# Nanobody Substitutions Against a DUF4911 Protein

The target is a DUF4911 domain-containing protein from Syntrophomonadaceae.

Target sequence: MINITGEIYVKINPQNIDILTKFIEAYDNLGIVSTVDRSCGLVVIRGTVDTYPELMDILKNLPFEVEFQ

Starting nanobody, numbered sequentially along the chain: QVQLVESGGGLVQAGDSLTLSCAASGRTSSLYTMGWFRQHPGKEREFVASIYLLIDYTYYADSVKGRFTISRDDVKNMVYLQMNSLKPEDTAVYYCAAVDKRLFPVKAEKYDYWGQGTQVTVSS

Backbone model:
């Protein structure tokens, strides 16, 4: 299912939110991470139509669990 | 095209330390992640440690955490694996590997470049 808005919602261990943000925002133009609910580890990654495929690939290839919502 | 060459392997006693080196050459500016894998006889390569080059973020397999340290030298295009408190179970061929995509994987099939390996043998 393609997300036209470029938003990706995930749940992760809350201790990994800061490092996830660094991975996504380390390179300009990829995406921006916003915390929806820190206690639950719910975050949204906002990219673009152009960056969405790479963002998904990155999220599937991290060393910690990422639960897509 | 990237080439990786490992060095520093050898025979040591349990409890000893050893440092492995990985020299990268070629289009090294295309690399995002470098890491170390190891292979015991008859088994698949297993993840040991990795470093995400832009932010110097490191990740370790549970079996080596606290004993092994991955580091790098940007000027020399070198990545190192400092291995402390070595155990016979650490005996394996150690491989340097690299990724030319913005990924930080632990699965060997996601690594694009591989060295030929260096043998580490830890005796009792």
């Amino acid at each position: 299912m393609i997300n036209i808005t470029g938003e990706i919602y995930v749940k992760i261990n809350p201790q990994n939110i800061d490092i996830l943000t660094k991975f996504i925002e380390a390179y300009d133009n990829l995406g921006i991470v916003s915390t929806v609910d820190r206690s639950c580890g719910l975050v949204v990654i906002r990219g673009t139509v152009d960056t969405y495929p790479e963002l998904m690939d990155i999220l599937k290839n991290l060393p910690f669990e990422v639960e897509f919502q | 095209q990237v080439q990786l060459v490992e060095s520093g392997g050898g025979l040591v006693q349990a409890g000893d330390s050893l440092t492995l080196s990985c020299a990268a050459s070629g289009r090294t500016s295309s690399l995002y992640t470098m890491g170390w894998f190891r292979q015991h006889p008859g088994k698949e390569r297993e993840f040991v440690a990795s470093i995400y080059l832009l932010i110097d973020y490191t990740y370790y397999a549970d079996s080596v955490k606290g004993r092994f340290t991955i580091s790098r030298d940007d000027v020399k295009n070198m990545v190192y694996l400092q291995m402390n408190s070595l155990k016979p179970e650490d005996t394996a061929v150690y491989y340097c590997a690299a990724v030319d995509k913005r990924l930080f994987p632990v699965k060997a099939e996601k690594y694009d470049y591989w060295g030929q390996g260096t043998q580490v043998t830890v005796s009792s």

All structures and binding effects here are model predictions, and experiments might show otherwise.

## Design 1: Tyr57→Phe and Leu103→Thr

The binder's Tyr57, in CDR2, touches target Ile19 and Phe23, while its Leu103, in CDR3, rests against target Asp57, Ile58 and Asn61. Replacing them with phenylalanine and threonine is expected to hurt, so the starting sequence remains the parent. Both new residues keep the same partners. Threonine offers less nonpolar surface than leucine, but the cost cannot be assigned to either substitution.

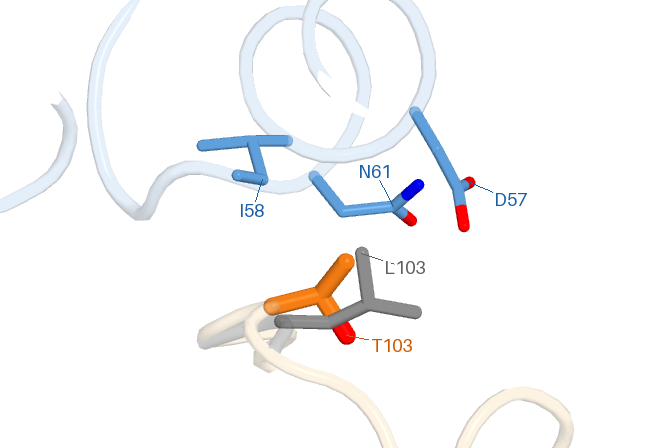
Leu103→Thr beside target Asp57, Ile58 and Asn61, with the old side chain gray, the new one orange and the target blue. The close-ups each come from a single predicted structure, whose polar contacts are dashed; the discussion ignores those that don't recur across predictions.

## Design 2: Tyr32→His and Ile55→Asn

Binder Tyr32, in CDR1, contacts target Tyr27, and binder Ile55, in CDR2, contacts target Phe23. The calculation disfavors making both more polar. His32 hydrogen-bonds to Tyr27, but Asn55 leaves Phe23 and only grazes target Lys22. A backbone hydrogen bond between binder Phe104 and target Asn61 also disappears. The new bond apparently does not repay these losses.

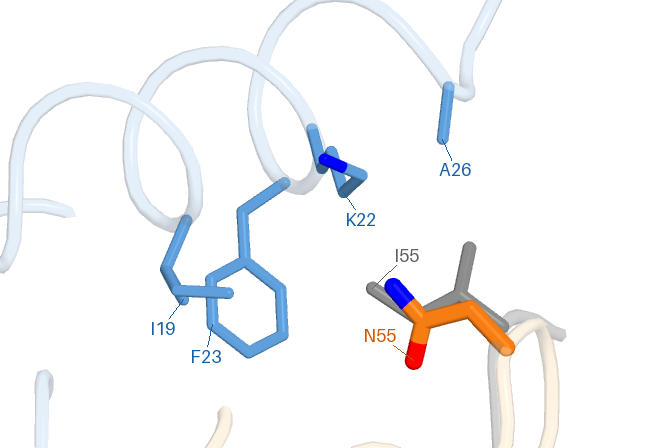
Ile55→Asn with target Ile19, Lys22, Phe23 and Ala26.

## Design 3: Arg102→Ser and Leu103→Ser

In the binder's CDR3, Arg102 lies against target Tyr27 and forms a salt bridge with target Glu54, while Leu103 covers target Ile58 and nearby residues. Shortening both to serine is computed to be highly unfavorable. The binder cannot be placed reliably, perhaps because two adjacent anchors are removed at once.

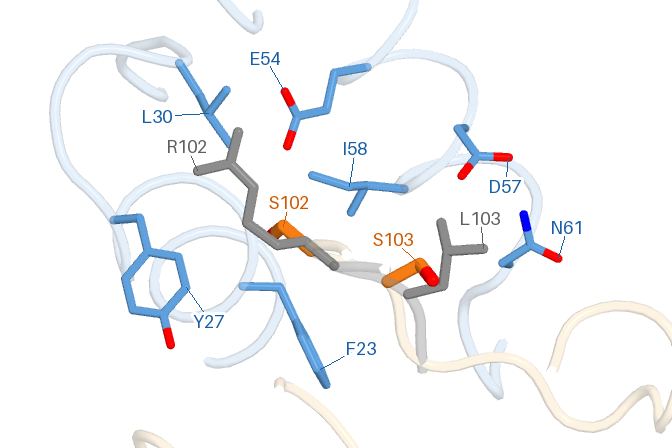
Arg102→Ser and Leu103→Ser with target Phe23, Tyr27, Leu30, Glu54, Asp57, Ile58 and Asn61.

## Design 4: Leu103→Ser

Here the only substitution is at binder Leu103, which touches target Asp57, Ile58 and Asn61. The design is far inferior to the parent sequence by the score. Ser103 reaches only Asn61, and binder Lys110 loses its contact with that residue. A small polar side chain probably cannot shield the hydrophobic Ile58, even though binder Arg102 now touches it.

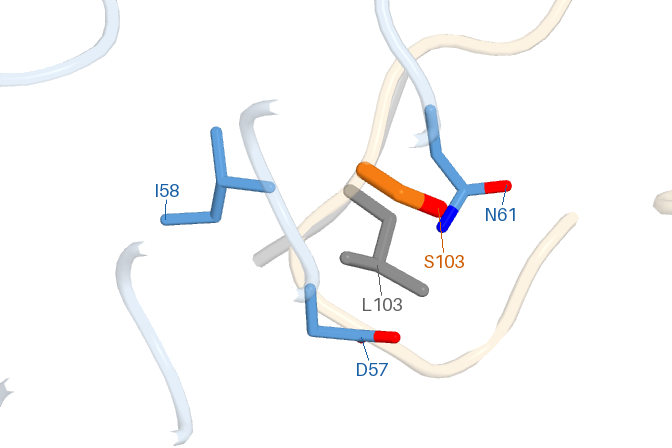
Leu103→Ser with target Asp57, Ile58 and Asn61.

## Design 5: Leu54→Asn and Leu103→Tyr

Binder Leu54, in CDR2, sits against target Ala26 and Tyr27, and binder Leu103 against target Asp57, Ile58 and Asn61. Together the substitutions are expected to hurt. Asn54 merely brushes its partners, and Tyr103 misses Ile58. Each gives up nonpolar contact, so either could be responsible.

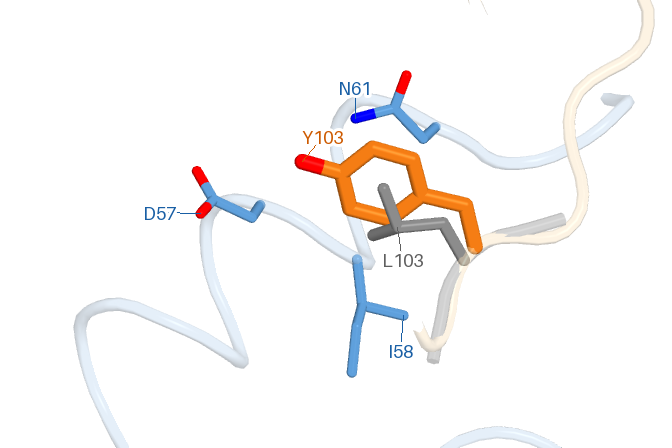
Leu103→Tyr with target Asp57, Ile58 and Asn61.

## Design 6: Tyr52→Lys and Leu54→Tyr

In CDR2, binder Tyr52 touches target Phe23 and Tyr27, and binder Leu54 touches target Ala26 and Tyr27. The pair is about neutral by the score, and the parent sequence is retained. Lys52 stays against Phe23 and hydrogen-bonds to Tyr27, while Tyr54 makes no lasting contact. Binder Ile55 picks up target Lys22 and Ala26, so gains and losses may cancel.

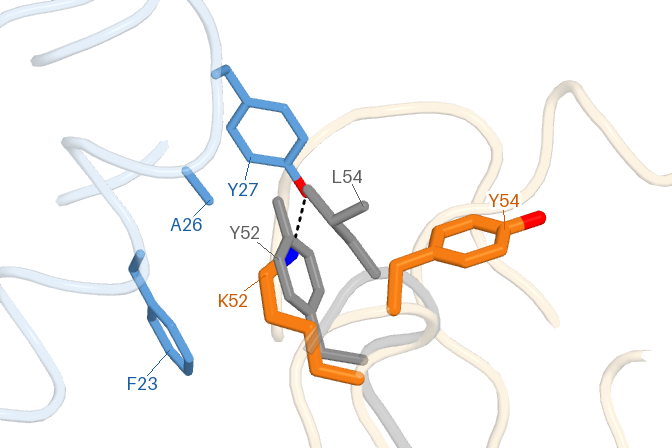
Tyr52→Lys and Leu54→Tyr with target Phe23, Ala26 and Tyr27.

## Design 7: Tyr57→Phe and Leu103→Phe

Phenylalanine replaces both binder Tyr57, which meets target Ile19 and Phe23, and binder Leu103, which meets target Asp57, Ile58 and Asn61. This combination is computed to be unfavorable. Phe103 keeps leucine's partners, but the binder's Phe57 and Ile55 both lose target Phe23. Poorer coverage of that ring is a plausible cause.

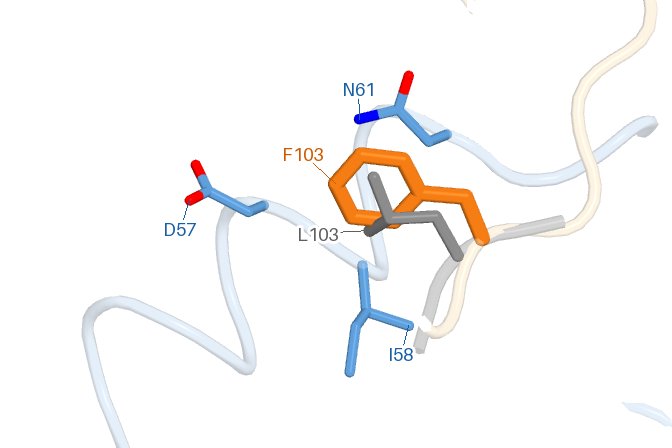
Leu103→Phe with target Asp57, Ile58 and Asn61.

## Design 8: Leu103→Ile

An isomer takes the place of binder Leu103 beside target Asp57, Ile58 and Asn61. The calculation finds little difference, and leucine stays. Ile103 preserves the same contacts, suggesting that aliphatic bulk matters more here than the position of the branch.

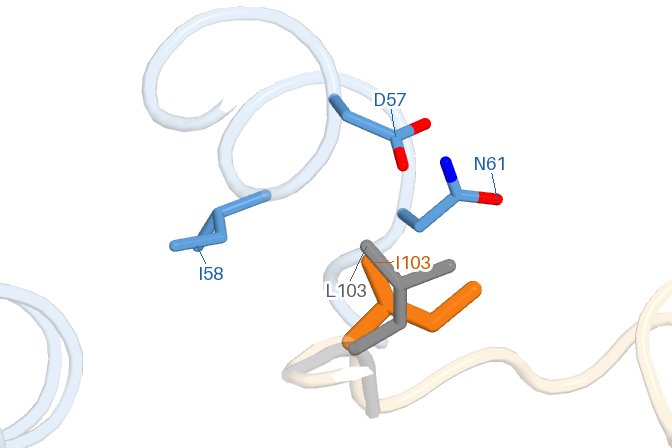
Leu103→Ile with target Asp57, Ile58 and Asn61.

## Design 9: Tyr57→Trp

Binder Tyr57 contacts the helical target residues Ile19 and Phe23. Enlarging it to tryptophan is expected to help, and this design becomes the parent sequence. Trp57 keeps both partners and extends to Leu62, Pro63 and Phe64 in a target loop. The broad indole seems to span a hydrophobic patch that tyrosine only partly covers, outweighing the contacts lost by binder Tyr32, Leu54 and Phe104.

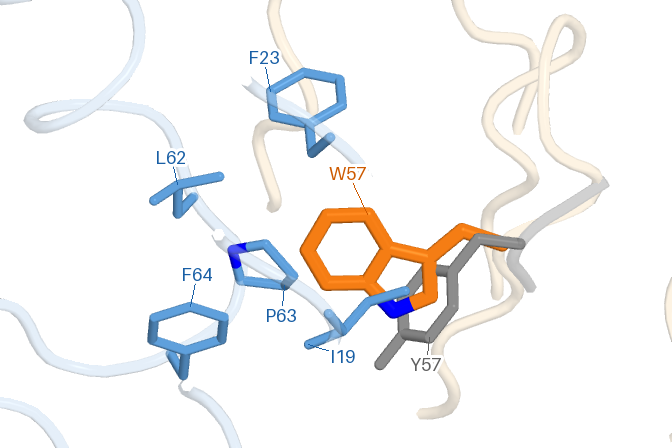
Tyr57→Trp with target Ile19, Phe23, Leu62, Pro63 and Phe64.

## Design 10: Tyr52→Leu

In the parent sequence, binder Tyr52 touches target Phe23 and Tyr27 and hydrogen-bonds to the latter. Leucine is favored by the calculation and is carried forward with Trp57. Leu52 touches only Phe23, but binder Tyr32, Leu54 and Phe104 regain target Tyr27, Ala26 and Phe23, respectively. The smaller side chain may let its neighbors settle, although binder Leu103 and Phe104 lose interactions with target Asn61.

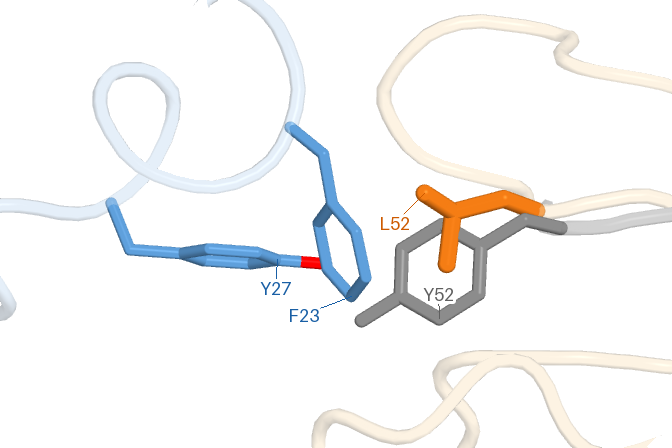
Tyr52→Leu with target Phe23 and Tyr27.

## Design 11: Leu52→Ser

Binder Leu52, resting on target Phe23, is shortened to serine. The calculation strongly disfavors this substitution. Ser52 still touches Phe23, but binder Trp57 loses target Leu62 and Phe64. Position 52 probably needs enough nonpolar bulk to support the packing around it.

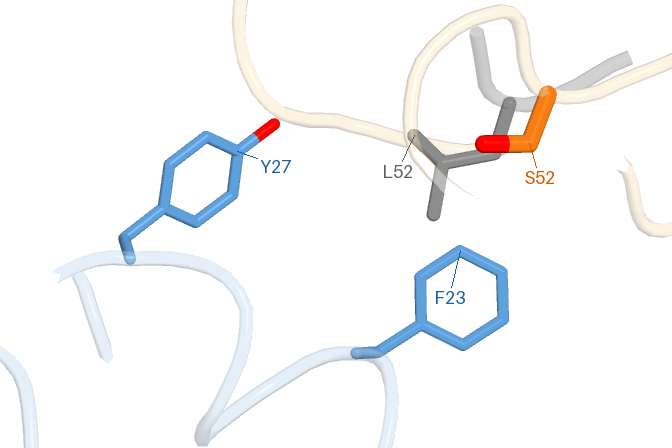
Leu52→Ser with target Phe23 and Tyr27.

## Design 12: Leu53→Lys and Arg102→Tyr

Binder Leu53, in CDR2, has no stable contact with the target, whereas binder Arg102 touches target Tyr27 and Leu30 and pairs with target Glu54. The design is superior by the score, and both substitutions enter the parent sequence. Lys53 also lacks a stable contact. Tyr102 gives up the salt bridge but lies against target Phe23, Tyr27 and Leu30 and hydrogen-bonds to the Phe23 backbone. Binder Lys101 gains a salt bridge with target Asp57. The contacts point to Tyr102, though this pair alone cannot establish its role.

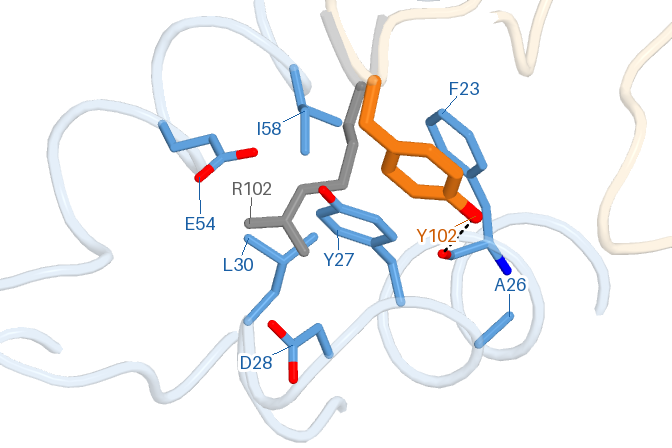
Arg102→Tyr with target Phe23, Ala26, Tyr27, Asp28, Leu30, Glu54 and Ile58.

## Design 13: Tyr102→Arg

Binder Tyr102, set among target Phe23, Tyr27 and Leu30, reverts to arginine while Lys53 stays. The reversal is expected to hurt greatly. Arg102 touches Tyr27 and restores the salt bridge to target Glu54, but the Phe23 and Leu30 contacts vanish, as does binder Lys101's salt bridge. This isolates the value of tyrosine: a ring with a hydrogen-bonding tip apparently suits the site better than a charge.

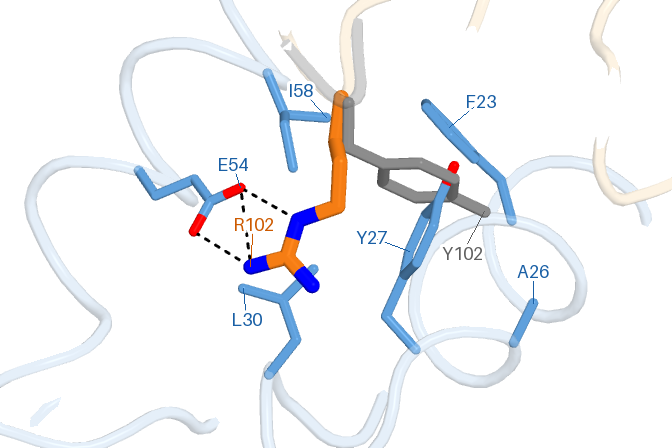
Tyr102→Arg with target Phe23, Ala26, Tyr27, Leu30, Glu54 and Ile58.

## Design 14: Leu52→Tyr

Binder Leu52, still against target Phe23, returns to the starting tyrosine. By the score, this design is far inferior. Tyr52 also touches Phe23, and binder Leu103 regains target Asn61, so the contacts do not explain the penalty. Crowding in an interface that now holds Trp57 and Tyr102 is one possibility.

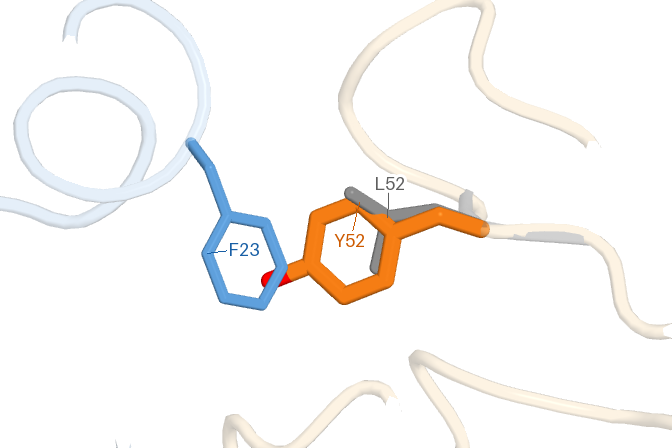
Leu52→Tyr with target Phe23.

## Design 15: Trp57→Tyr

Binder Trp57 spans target Ile19, Phe23, Leu62, Pro63 and Phe64. Restoring tyrosine is computed to be unfavorable. Tyr57 reaches only Ile19, and renewed interactions of binder Leu103 and Phe104 with target Asn61 do not compensate. The larger ring again seems necessary to cover this patch.

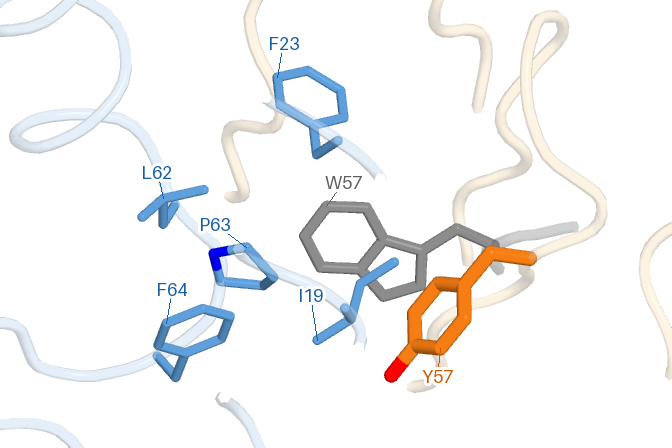
Trp57→Tyr with target Ile19, Phe23, Leu62, Pro63 and Phe64.

## Design 16: Tyr32→Met and Ile55→Trp

Binder Tyr32 meets target Tyr27, and binder Ile55 meets target Lys22 and Phe23. Introducing methionine and tryptophan is heavily disfavored by the calculation. No dependable arrangement of the complex emerges. Tryptophan may be too bulky beside the target helix, or the ring at 32 may be missed; the two effects cannot be separated.

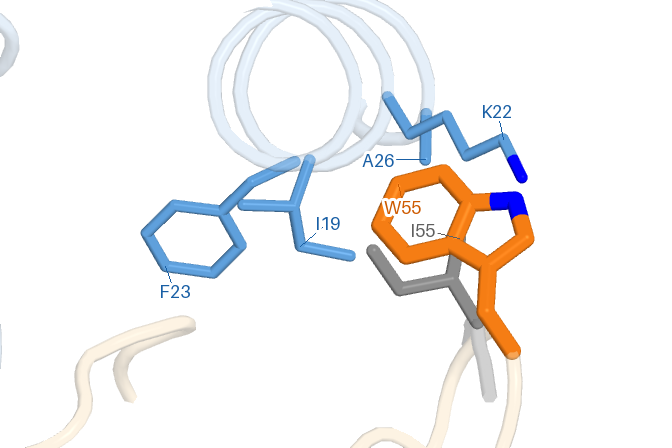
Ile55→Trp laid onto the parent's pose, with target Ile19, Lys22, Phe23 and Ala26.

## Design 17: Pro105→Ala

Binder Pro105, in CDR3, only skims target Asn61. Alanine here is expected to hurt severely. Ala105 makes the same marginal contact, but binder Val106 loses target Pro63, while binder Lys110 gains a salt bridge with target Asp57. Proline restricts the backbone, so it probably serves to hold the loop in shape.

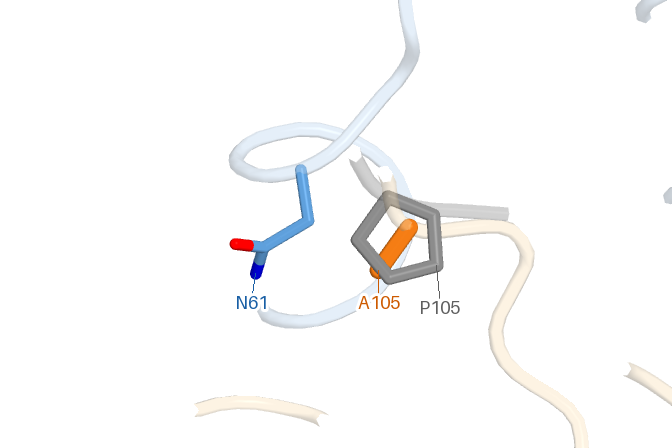
Pro105→Ala with target Asn61.

## Design 18: Leu103→Thr

Binder Leu103 now touches target Asp57 and Ile58. Threonine, introduced alone, is computed to be unfavorable, and the parent sequence stands. Thr103 keeps both partners and adds target Asn61, and binder Phe104 recovers its backbone hydrogen bond to that residue. A longer list of contacts thus need not mean a better design; threonine likely buries less nonpolar surface against Ile58.

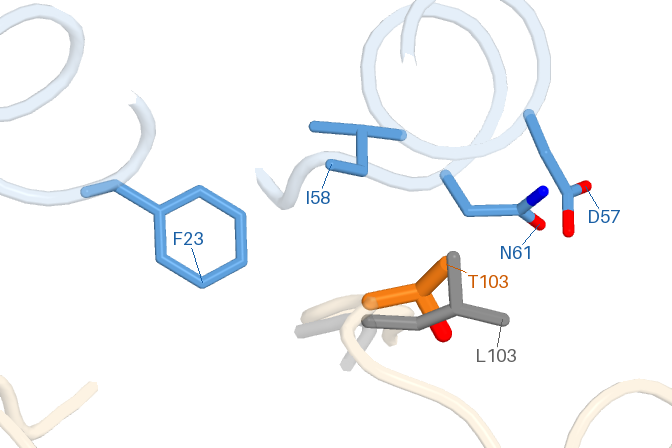
Leu103→Thr with target Phe23, Asp57, Ile58 and Asn61.

## What the Target Wants from a Binder

Design 12 is the best overall, carrying Tyr52→Leu, Leu53→Lys, Tyr57→Trp and Arg102→Tyr. It is far superior to the starting nanobody by the score, and its interface is predicted with confidence.

Final sequence: QVQLVESGGGLVQAGDSLTLSCAASGRTSSLYTMGWFRQHPGKEREFVASILKLIDWTYYADSVKGRFTISRDDVKNMVYLQMNSLKPEDTAVYYCAAVDKYLFPVKAEKYDYWGQGTQVTVSS

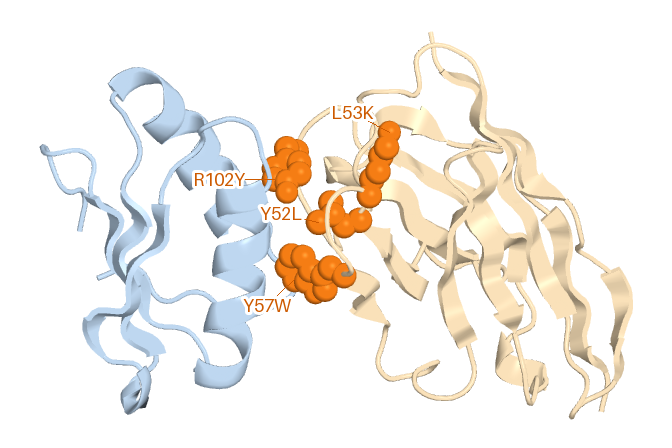
The final complex, with the target pale blue, the binder pale orange and side chains that differ from the start as orange spheres.

The predictions favor broad nonpolar coverage centered on target Phe23, which binder Leu52, Ile55, Trp57, Tyr102 and Phe104 all touch. They prefer tryptophan at binder position 57, bridging to the target's Leu62–Phe64 loop, and tyrosine at 102, combining ring contacts with a hydrogen bond to the target backbone. Medium aliphatic side chains suit binder positions 52 and 103: leucine at the first, and leucine or isoleucine at the second, over target Ile58. Binder Pro105 is worth keeping despite its slight contact.

Around this core, binder Tyr32 and Leu54 cover target Tyr27, binder Tyr59 and Val106 meet target Pro63, and binder Lys101 pairs with target Asp57. These roles are not tested singly, and Lys53 has no demonstrated benefit.

The predictions argue against serine or tyrosine at binder position 52, serine or threonine at 103, and a return to tyrosine at 57 or arginine at 102. On this target, they repeatedly disfavor giving up well-fitted hydrophobic packing for a hydrogen bond or salt bridge.